# Editing a minibinder against PilT

The target is the bacterial putative twitching motility protein PilT.

Target sequence: MKAVLDTNVLVAGLRSTQGVSHQLLLLENLGQRFTPLLSVPLFLEYEAVLKRSETGVPLAHQDVEIFLDMVLRHAEAVRLYYLWRPVLPDPGDDMVLELAIGGNAAAIVTFNTRDFAEGSKRFGIPILTPREFWRILQRTPT

Starting binder sequence: SGQRAYAFKRYLKFLVDNKDYEGVKSSVNWFFWDSLKGVNSEEDKEEFKETYKDIKKTVLELVKDPEIKKEIREFLKLVKKVYVDPLN

This is the structural model for those sequences.
């Protein structure tokens, strides 16, 4: 099962050990029960956001790097095919949706489900909270 | 900044380790296209050029296969022509 983790899921999972977002980041789930999808813009966003002091992730920059390198080892990279187009769409929330479409994701996992509602409807990609995604993983045999 | 380039080099190593050389080319193109958005001053232009040299060196060191390295070197010449040379 392939899924795109929105950055806010990583933030939540690293700020607290008490939630479903943290469970999704454990190696018994990440890379085992689901495959996280990545693109170069999403990976660079992860790095920037998790290292930003305002984000409140209680990790030194080196530990953020170790964590993200672990995510990379269990991820599937999706290529960006719009080479040599100097005027490309701004990737914002569209970056997450474009990754999910290009990688044939089974879900986008996010706390901002409203931000993706129109894209979900148009492209048939489920937008799930971390709890909703966790329930699916618990029902699916390993 | 240097931190962004460092993160990108780790992503490139991951792609090379998986032999995703088209992913390397796609990602390099995206990285410099996106990086141009932050180029406003002469200092920014020099940093951009130094980043190109650094990324070129890194990719060519990571890729061991001579035929792939040759292909990547030719691709990097095109990246220079498209993104770096117009800054001169």
């Amino acid at each position: 099962m392939k899924a795109v983790l929105d950055t806010n899921v990583l933030v939540a999972g690293l700020r607290s050990t008490q939630g479903v977002s943290h469970q999704l980041l454990l190696l018994e789930n990440l890379g085992q029960r689901f495959t996280p999808l990545l693109s170069v813009p999403l990976f660079l966003e992860y790095e920037a956001v998790l290292k930003r002091s305002e984000t409140g992730v209680p990790l030194a920059h080196q530990d953020v790097e170790i964590f993200l390198d672990m995510v990379l080892r269990h991820a599937e990279a999706v290529r960006l095919y719009y080479l040599w187009r100097p005027v490309l769409p701004d990737p914002g929330d569209d970056m997450v949706l474009e990754l999910a479409i290009g990688g044939n994701a089974a879900a986008i996992v996010t706390f901002n489900t409203r931000d993706f509602a129109e894209g979900s409807k148009r492209f048939g990609i489920p937008i799930l909270t971390p709890r909703e995604f966790w329930r699916i993983l618990q029902r699916t045999p390993t | 900044s240097g931190q962004r380039a460092y993160a990108f080099k780790r992503y490139l190593k991951f792609l090379v380790d998986n032999k995703d050389y088209e992913g390397v080319k796609s990602s390099v193109n995206w990285f410099f296209w996106d990086s141009l958005k932050g180029v406003n001053s002469e200092e920014d232009k020099e940093e951009f050029k130094e980043t190109y040299k650094d990324i070129k060196k890194t990719v060519l060191e990571l890729v061991k296969d001579p035929e792939i390295k040759k292909e990547i070197r030719e691709f990097l010449k095109l990246v220079k022509k498209v993104y770096v040379d117009p800054l001169n």

All structures and binding outcomes here are computed, not measured.

1. Gly2Ser, Ser27Ala, Asn29Asp and Asp44Asn make the binder rank far worse than the template (the best design so far, here the starting one). In helix 2, Asp29 trades packing against target Trp84 for hydrogen bonds to the target backbone at Tyr82 and Leu83, while Ala27 still meets target Val40. Binder Tyr11 loses its hydrogen bond to Val40's backbone, so the new bonds may come at a cost elsewhere.

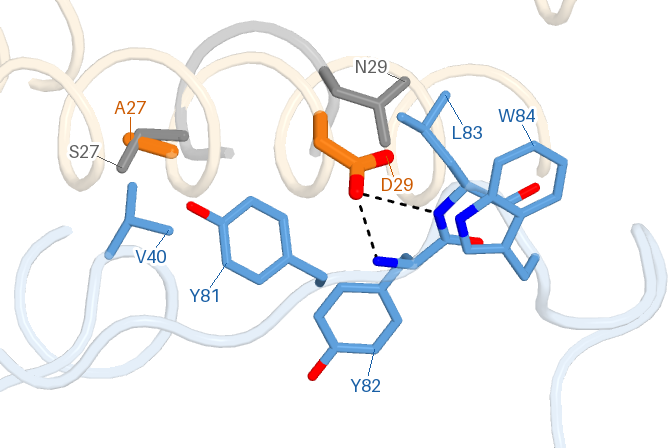
Asn29Asp and Ser27Ala, with old side chains in gray, new ones in orange, and target residues including Val40, Tyr82 and Leu83 in blue. Each close-up shows one of several predicted models, with close polar atoms joined by dashes; the discussion ignores those that don't recur across predictions.

2. With Arg10Asn, Ser26Tyr, Leu78Arg and Val79Tyr, predicted binding is far weaker. Arg10, in the binder's first helix, forms salt bridges with target Glu47 and Asp69, whereas the short, neutral asparagine only hydrogen-bonds to Asp69. That loss plausibly outweighs Tyr26's new packing against target Arg79, Leu80 and Leu83.

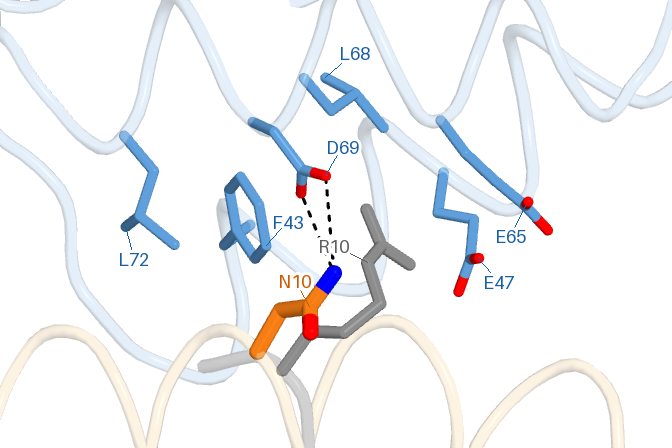
Arg10Asn beside target Glu47, Glu65 and Asp69.

3. Phe14Ser, Asp20Tyr and Ser27Asp together rank far worse. Ser14 keeps target Leu72 but loses Ala77, and loop position 20 gives up its salt bridge to target Arg79, although binder Glu22 forms one instead. Asp27 puts a charge against the target's nonpolar Val40, probably a poor match.

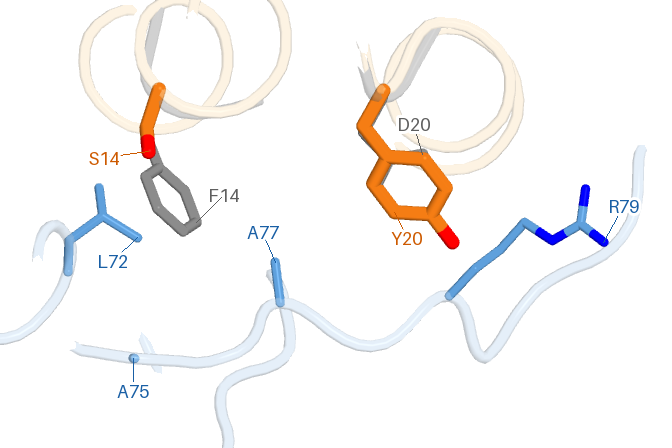
Phe14Ser and Asp20Tyr with target Leu72, Ala77 and Arg79.

4. The design carrying Arg4Ile, Ala7Asn and Asn29Gly is predicted to bind much more weakly. Asn7 gains a hydrogen bond to target Lys51, but Ile4 only grazes target Leu44, and Gly29 sheds most of the packing against target Leu83 and Trp84. Glycine's flexibility may also loosen helix 2.

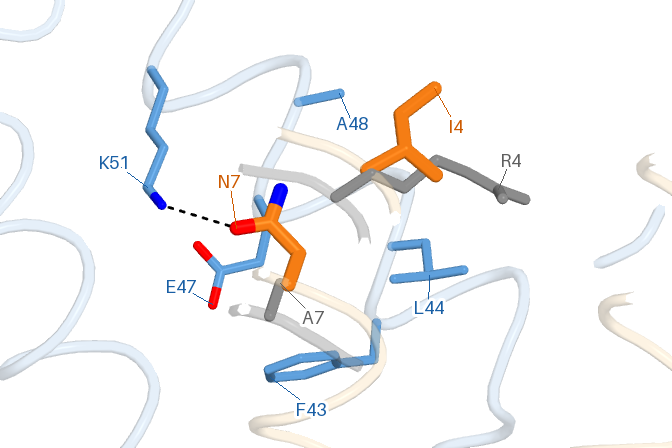
Ala7Asn and Arg4Ile near target Leu44, Glu47 and Lys51.

5. Combining Ala7Val, Arg10Tyr and Ser26Asp gives a far worse ranking. Val7 touches more of the target than alanine does, and Asp26 hydrogen-bonds to the backbone of target Tyr81 and Tyr82. Tyr10, however, lies against target Glu65 and Asp69 with no charge to offer, making the lost salt bridges a likely cause.

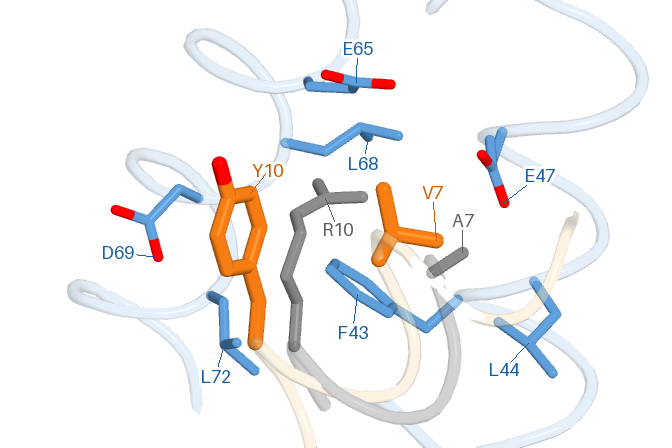
Arg10Tyr and Ala7Val with target Phe43, Glu47, Glu65 and Asp69.

6. Ala7Ile, Leu15Val, Lys37Gly and Leu78Gln weaken predicted binding sharply. Ile7 adds contacts with target Phe43 and Leu44, while binder Arg4 and Phe31 both lose Leu44, so the bulkier residue may crowd them out. The other edited positions show little change in contacts.

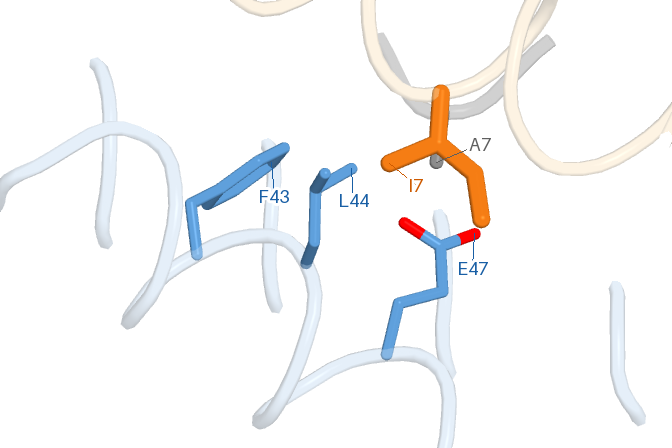
Ala7Ile beside target Phe43, Leu44 and Glu47.

7. A design with Ala7His, Tyr11Met, Ser26Leu and Leu78Trp ranks far worse. It cannot be placed reliably on the target, so only the old contacts offer clues. In the template, Tyr11 nestles among target Ser39, Val40, Phe43 and Leu72, and methionine may be a poor substitute for its ring and hydroxyl.

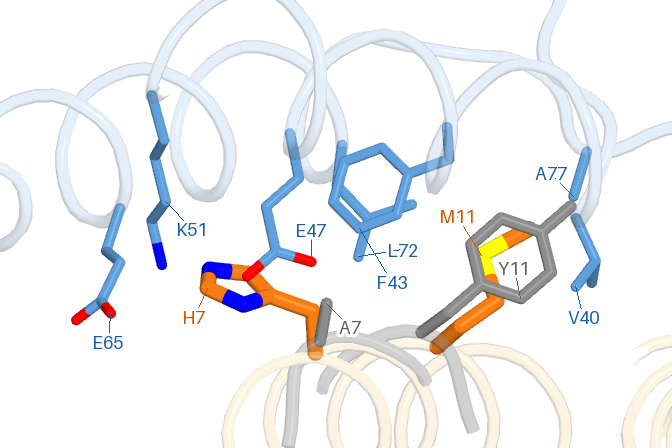
Tyr11Met and Ala7His with target Val40, Phe43, Glu47 and Leu72.

8. After Phe14Leu, Leu15Lys, Glu22Ile and Ser26Thr, the binder is predicted to bind far more weakly. The original residues lie along target Leu72, Ala77, Arg79 and Leu80. The new complex is too uncertain for its contacts to explain the drop.

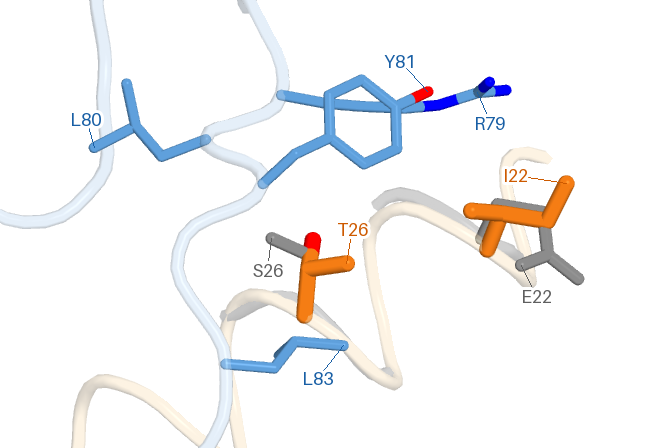
Ser26Thr and Glu22Ile with target Arg79, Leu80 and Tyr81.

9. Gln3Arg, Phe8Gln, Arg10Lys and Leu78Val rank far below the template. Lys10 keeps the salt bridge to target Asp69 but not to Glu47, suggesting that arginine's broad charged tip spans this acidic patch better. Polar Gln8 also loses most of phenylalanine's packing against target Val40.

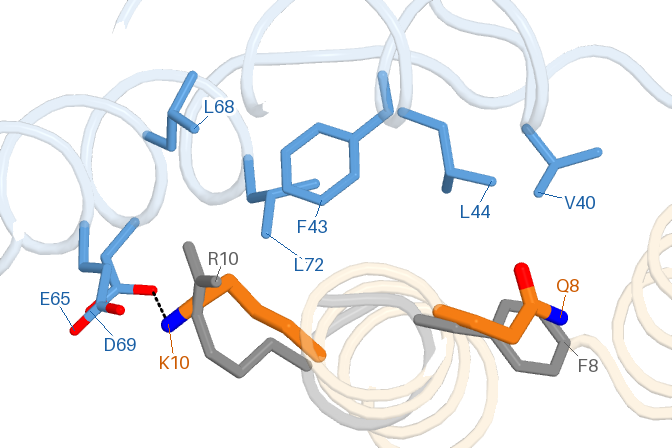
Arg10Lys and Phe8Gln near target Val40, Phe43 and Asp69.

10. With Phe8Gln, Tyr11Thr and Ser26Thr, the ranking is far worse. No dependable binding geometry emerges. Two aromatic rings that cover target Val40 in the template become smaller polar groups, which probably suit that hydrophobic surface poorly.

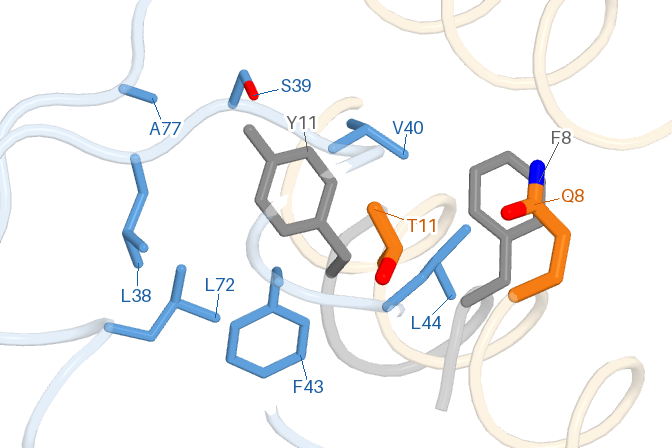
Tyr11Thr and Phe8Gln with target Val40, Phe43 and Leu72.

11. Tyr11Leu, Phe75Ile, Val82Ile and Tyr83Val lead to much weaker predicted binding. The binder's placement is uncertain, as in the earlier designs without a ring at position 11. That ring may again be the issue, but the other edits all alter helix 4 residues that rest against target Trp84, so the causes cannot be separated.

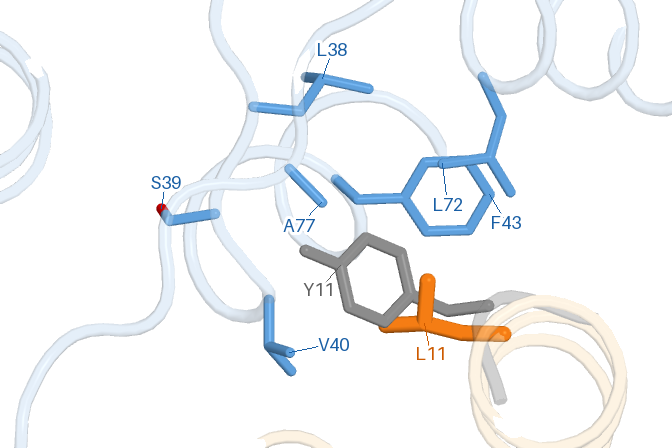
Tyr11Leu with target Ser39, Val40, Phe43 and Leu72.

12. The design with Ser26Asp, Trp33Tyr and Leu78Glu ranks better and becomes the template. Where Ser26 hydrogen-bonds to the backbone of target Leu80, Asp26 also bonds to that of Tyr81 and Tyr82; a carboxylate is well suited to a loop's exposed NH groups. This may outweigh position 33 losing target Pro86 and Leu88, and position 78 losing target Trp84. Asp26 is never tested alone, though, and it does not rescue design 5.

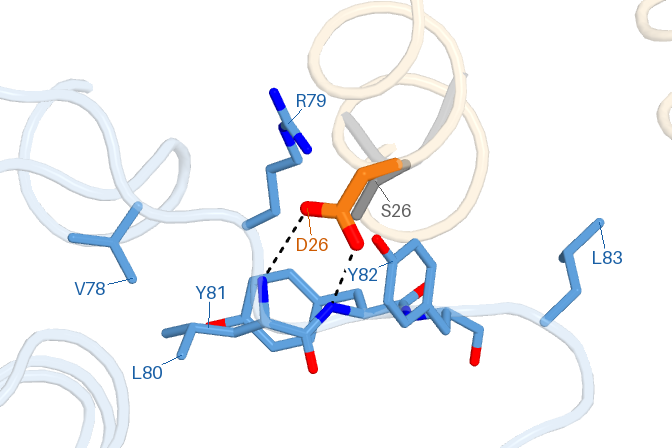
Ser26Asp beside target Leu80, Tyr81 and Tyr82.

13. Adding Tyr11Phe, Phe14Leu and Gly23Thr to this template makes it rank worse. Phe11 preserves the ring's packing but, lacking a hydroxyl, loses the hydrogen bond to target Val40. Leu14 loses target Ala77, and Thr23 leans against target Arg79 while binder Asp20's salt bridge to it disappears. Either missing polar contact could contribute.

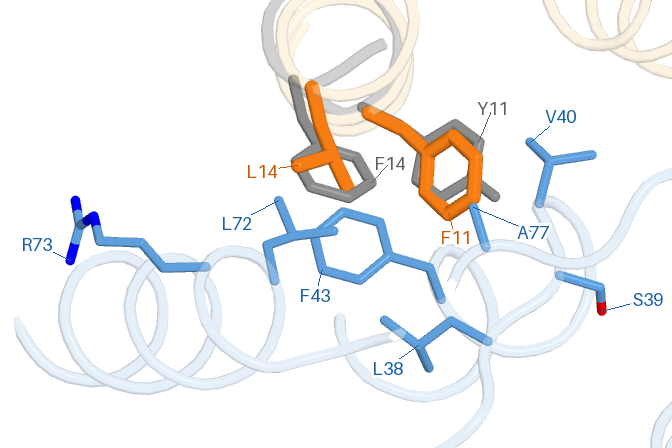
Tyr11Phe and Phe14Leu near target Val40, Phe43, Leu72 and Ala77.

14. With Phe8Leu, Phe14Ala, Ser27Ala and Leu76Phe, the binder is predicted to bind more tightly, and all four edits join the template. Ala14 still touches target Leu72, Leu8 only brushes target Val40 and Leu44, and Phe76 makes no lasting target contact. Binder Ala7 takes over from Arg4 against Leu44. Ala27 may suit nonpolar Val40, but it also appears in design 1, and the contacts do not clearly explain the gain.

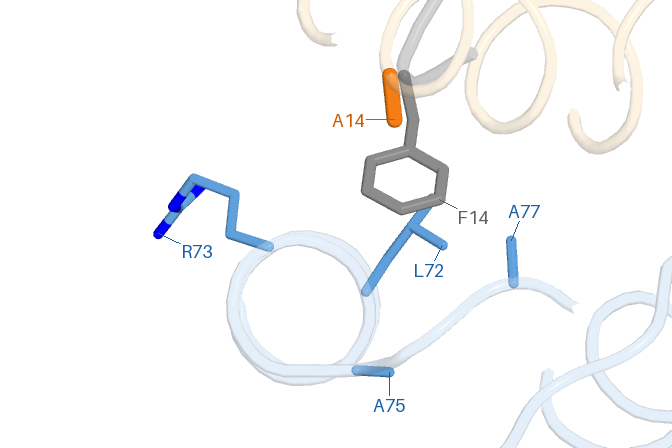
Phe14Ala beside target Leu72 and Ala77.

15. Arg10Glu, Ala14Glu and Asp26Arg rank far worse. The modelled complex is unreliable, but the template suggests why the charge reversals could hurt. Glu10 would face the like charges of target Glu47 and Asp69, and Arg26's side chain could not accept hydrogen bonds from the target loop.

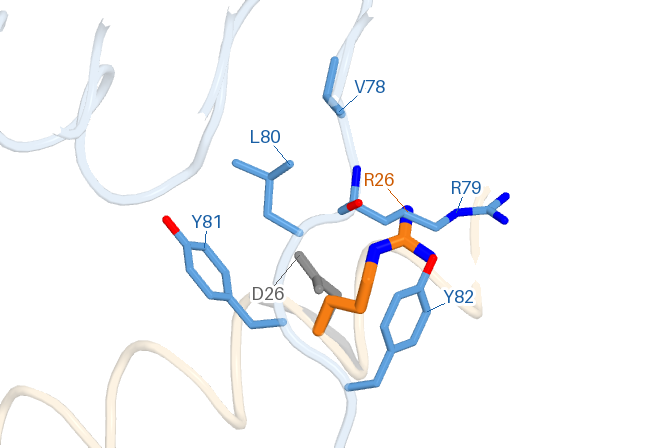
Asp26Arg laid onto the template's pose, with target Arg79, Leu80 and Tyr81.

16. Arg10Lys, Leu15Val and Tyr33Asp weaken predicted binding. Asp33 gains a hydrogen bond to target Tyr82, and position 15 stays at the fringe of the interface. As in design 9, Lys10 pairs with target Asp69 but not Glu47, a plausible source of the loss.

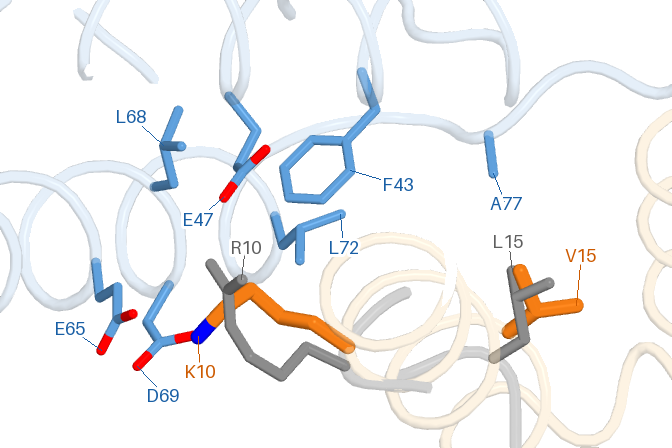
Arg10Lys and Leu15Val with target Glu47, Asp69 and Ala77.

17. The combination of Arg4Trp, Ala7Trp, Leu8Gln and Tyr33Met ranks far worse. It yields no trustworthy pose. Since Ala7 already sits against target Leu44 in the template, a tryptophan there may simply not fit.

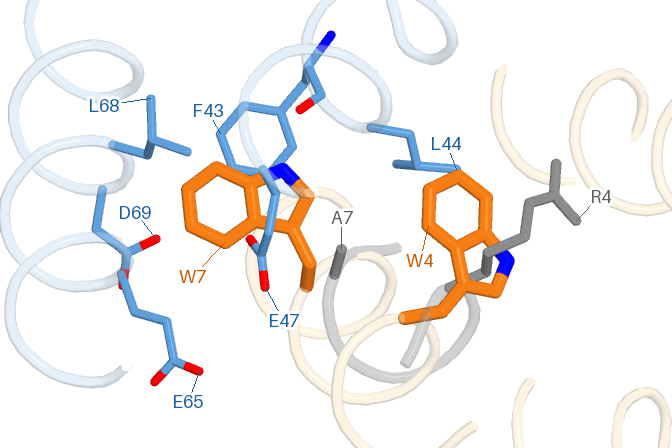
Ala7Trp and Arg4Trp laid onto the template's pose, with target Phe43, Leu44 and Glu47.

18. Given Tyr6Leu, Leu8Met, Ala14Gln and Leu15Ala, the binder is predicted to bind more weakly. Met8 settles against target Val40 and Gln14 reaches target Arg73, but binder positions 6, 7 and 15 lose touch with target Glu65, Leu44 and Ala77, respectively. These losses along helix 1 may outweigh the gains.

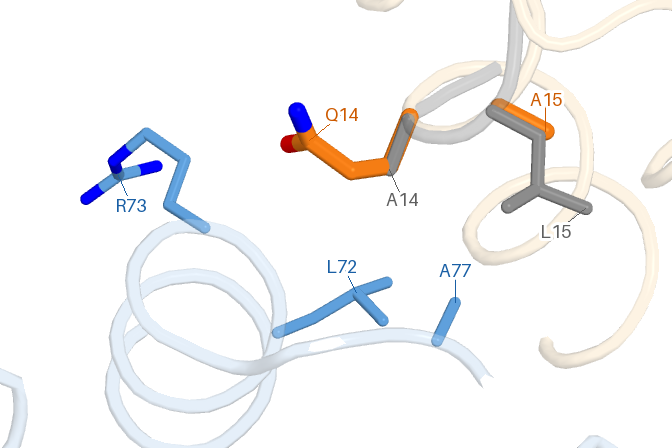
Ala14Gln and Leu15Ala near target Leu72, Arg73 and Ala77.

The best overall is design 14, which ranks far better than the start and has a confidently predicted interface. It carries Phe8Leu, Phe14Ala, Ser26Asp, Ser27Ala, Trp33Tyr, Leu76Phe and Leu78Glu.

Final binder sequence: SGQRAYALKRYLKALVDNKDYEGVKDAVNWFFYDSLKGVNSEEDKEEFKETYKDIKKTVLELVKDPEIKKEIREFFKEVKKVYVDPLN

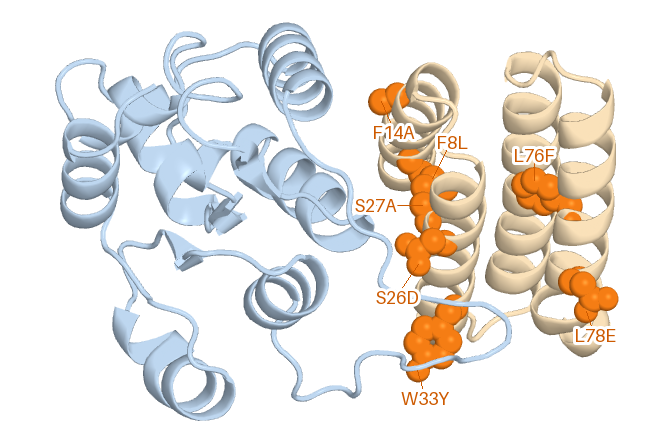
The final complex, with the target in pale blue, the binder in pale orange and side chains that differ from the start as orange spheres.

Because the edits come in groups, what this target wants at any one position is an inference. In the binder's helix 1, the predictions favor arginine at position 10 to bridge target Glu47 and Asp69, and tyrosine at 11 to cover target Val40, Phe43 and Leu72 while bonding to the backbone. They favor a small residue at 7, and alanine is enough at 14.

In helix 2, they favor aspartate at 26, facing the backbone of target Leu80 and Tyr81. The best design also keeps binder Asp20 paired with target Arg79, and sets binder Ala27, Trp30 and Phe31 against the target's hydrophobic Val40, Pro41 and Leu44 patch, though the two rings are never varied.

The predictions argue against replacing binder Arg10 or Tyr11, even with lysine or phenylalanine, and against enlarging position 7, putting glutamine or aspartate next to target Val40, or placing a positive charge at binder position 26.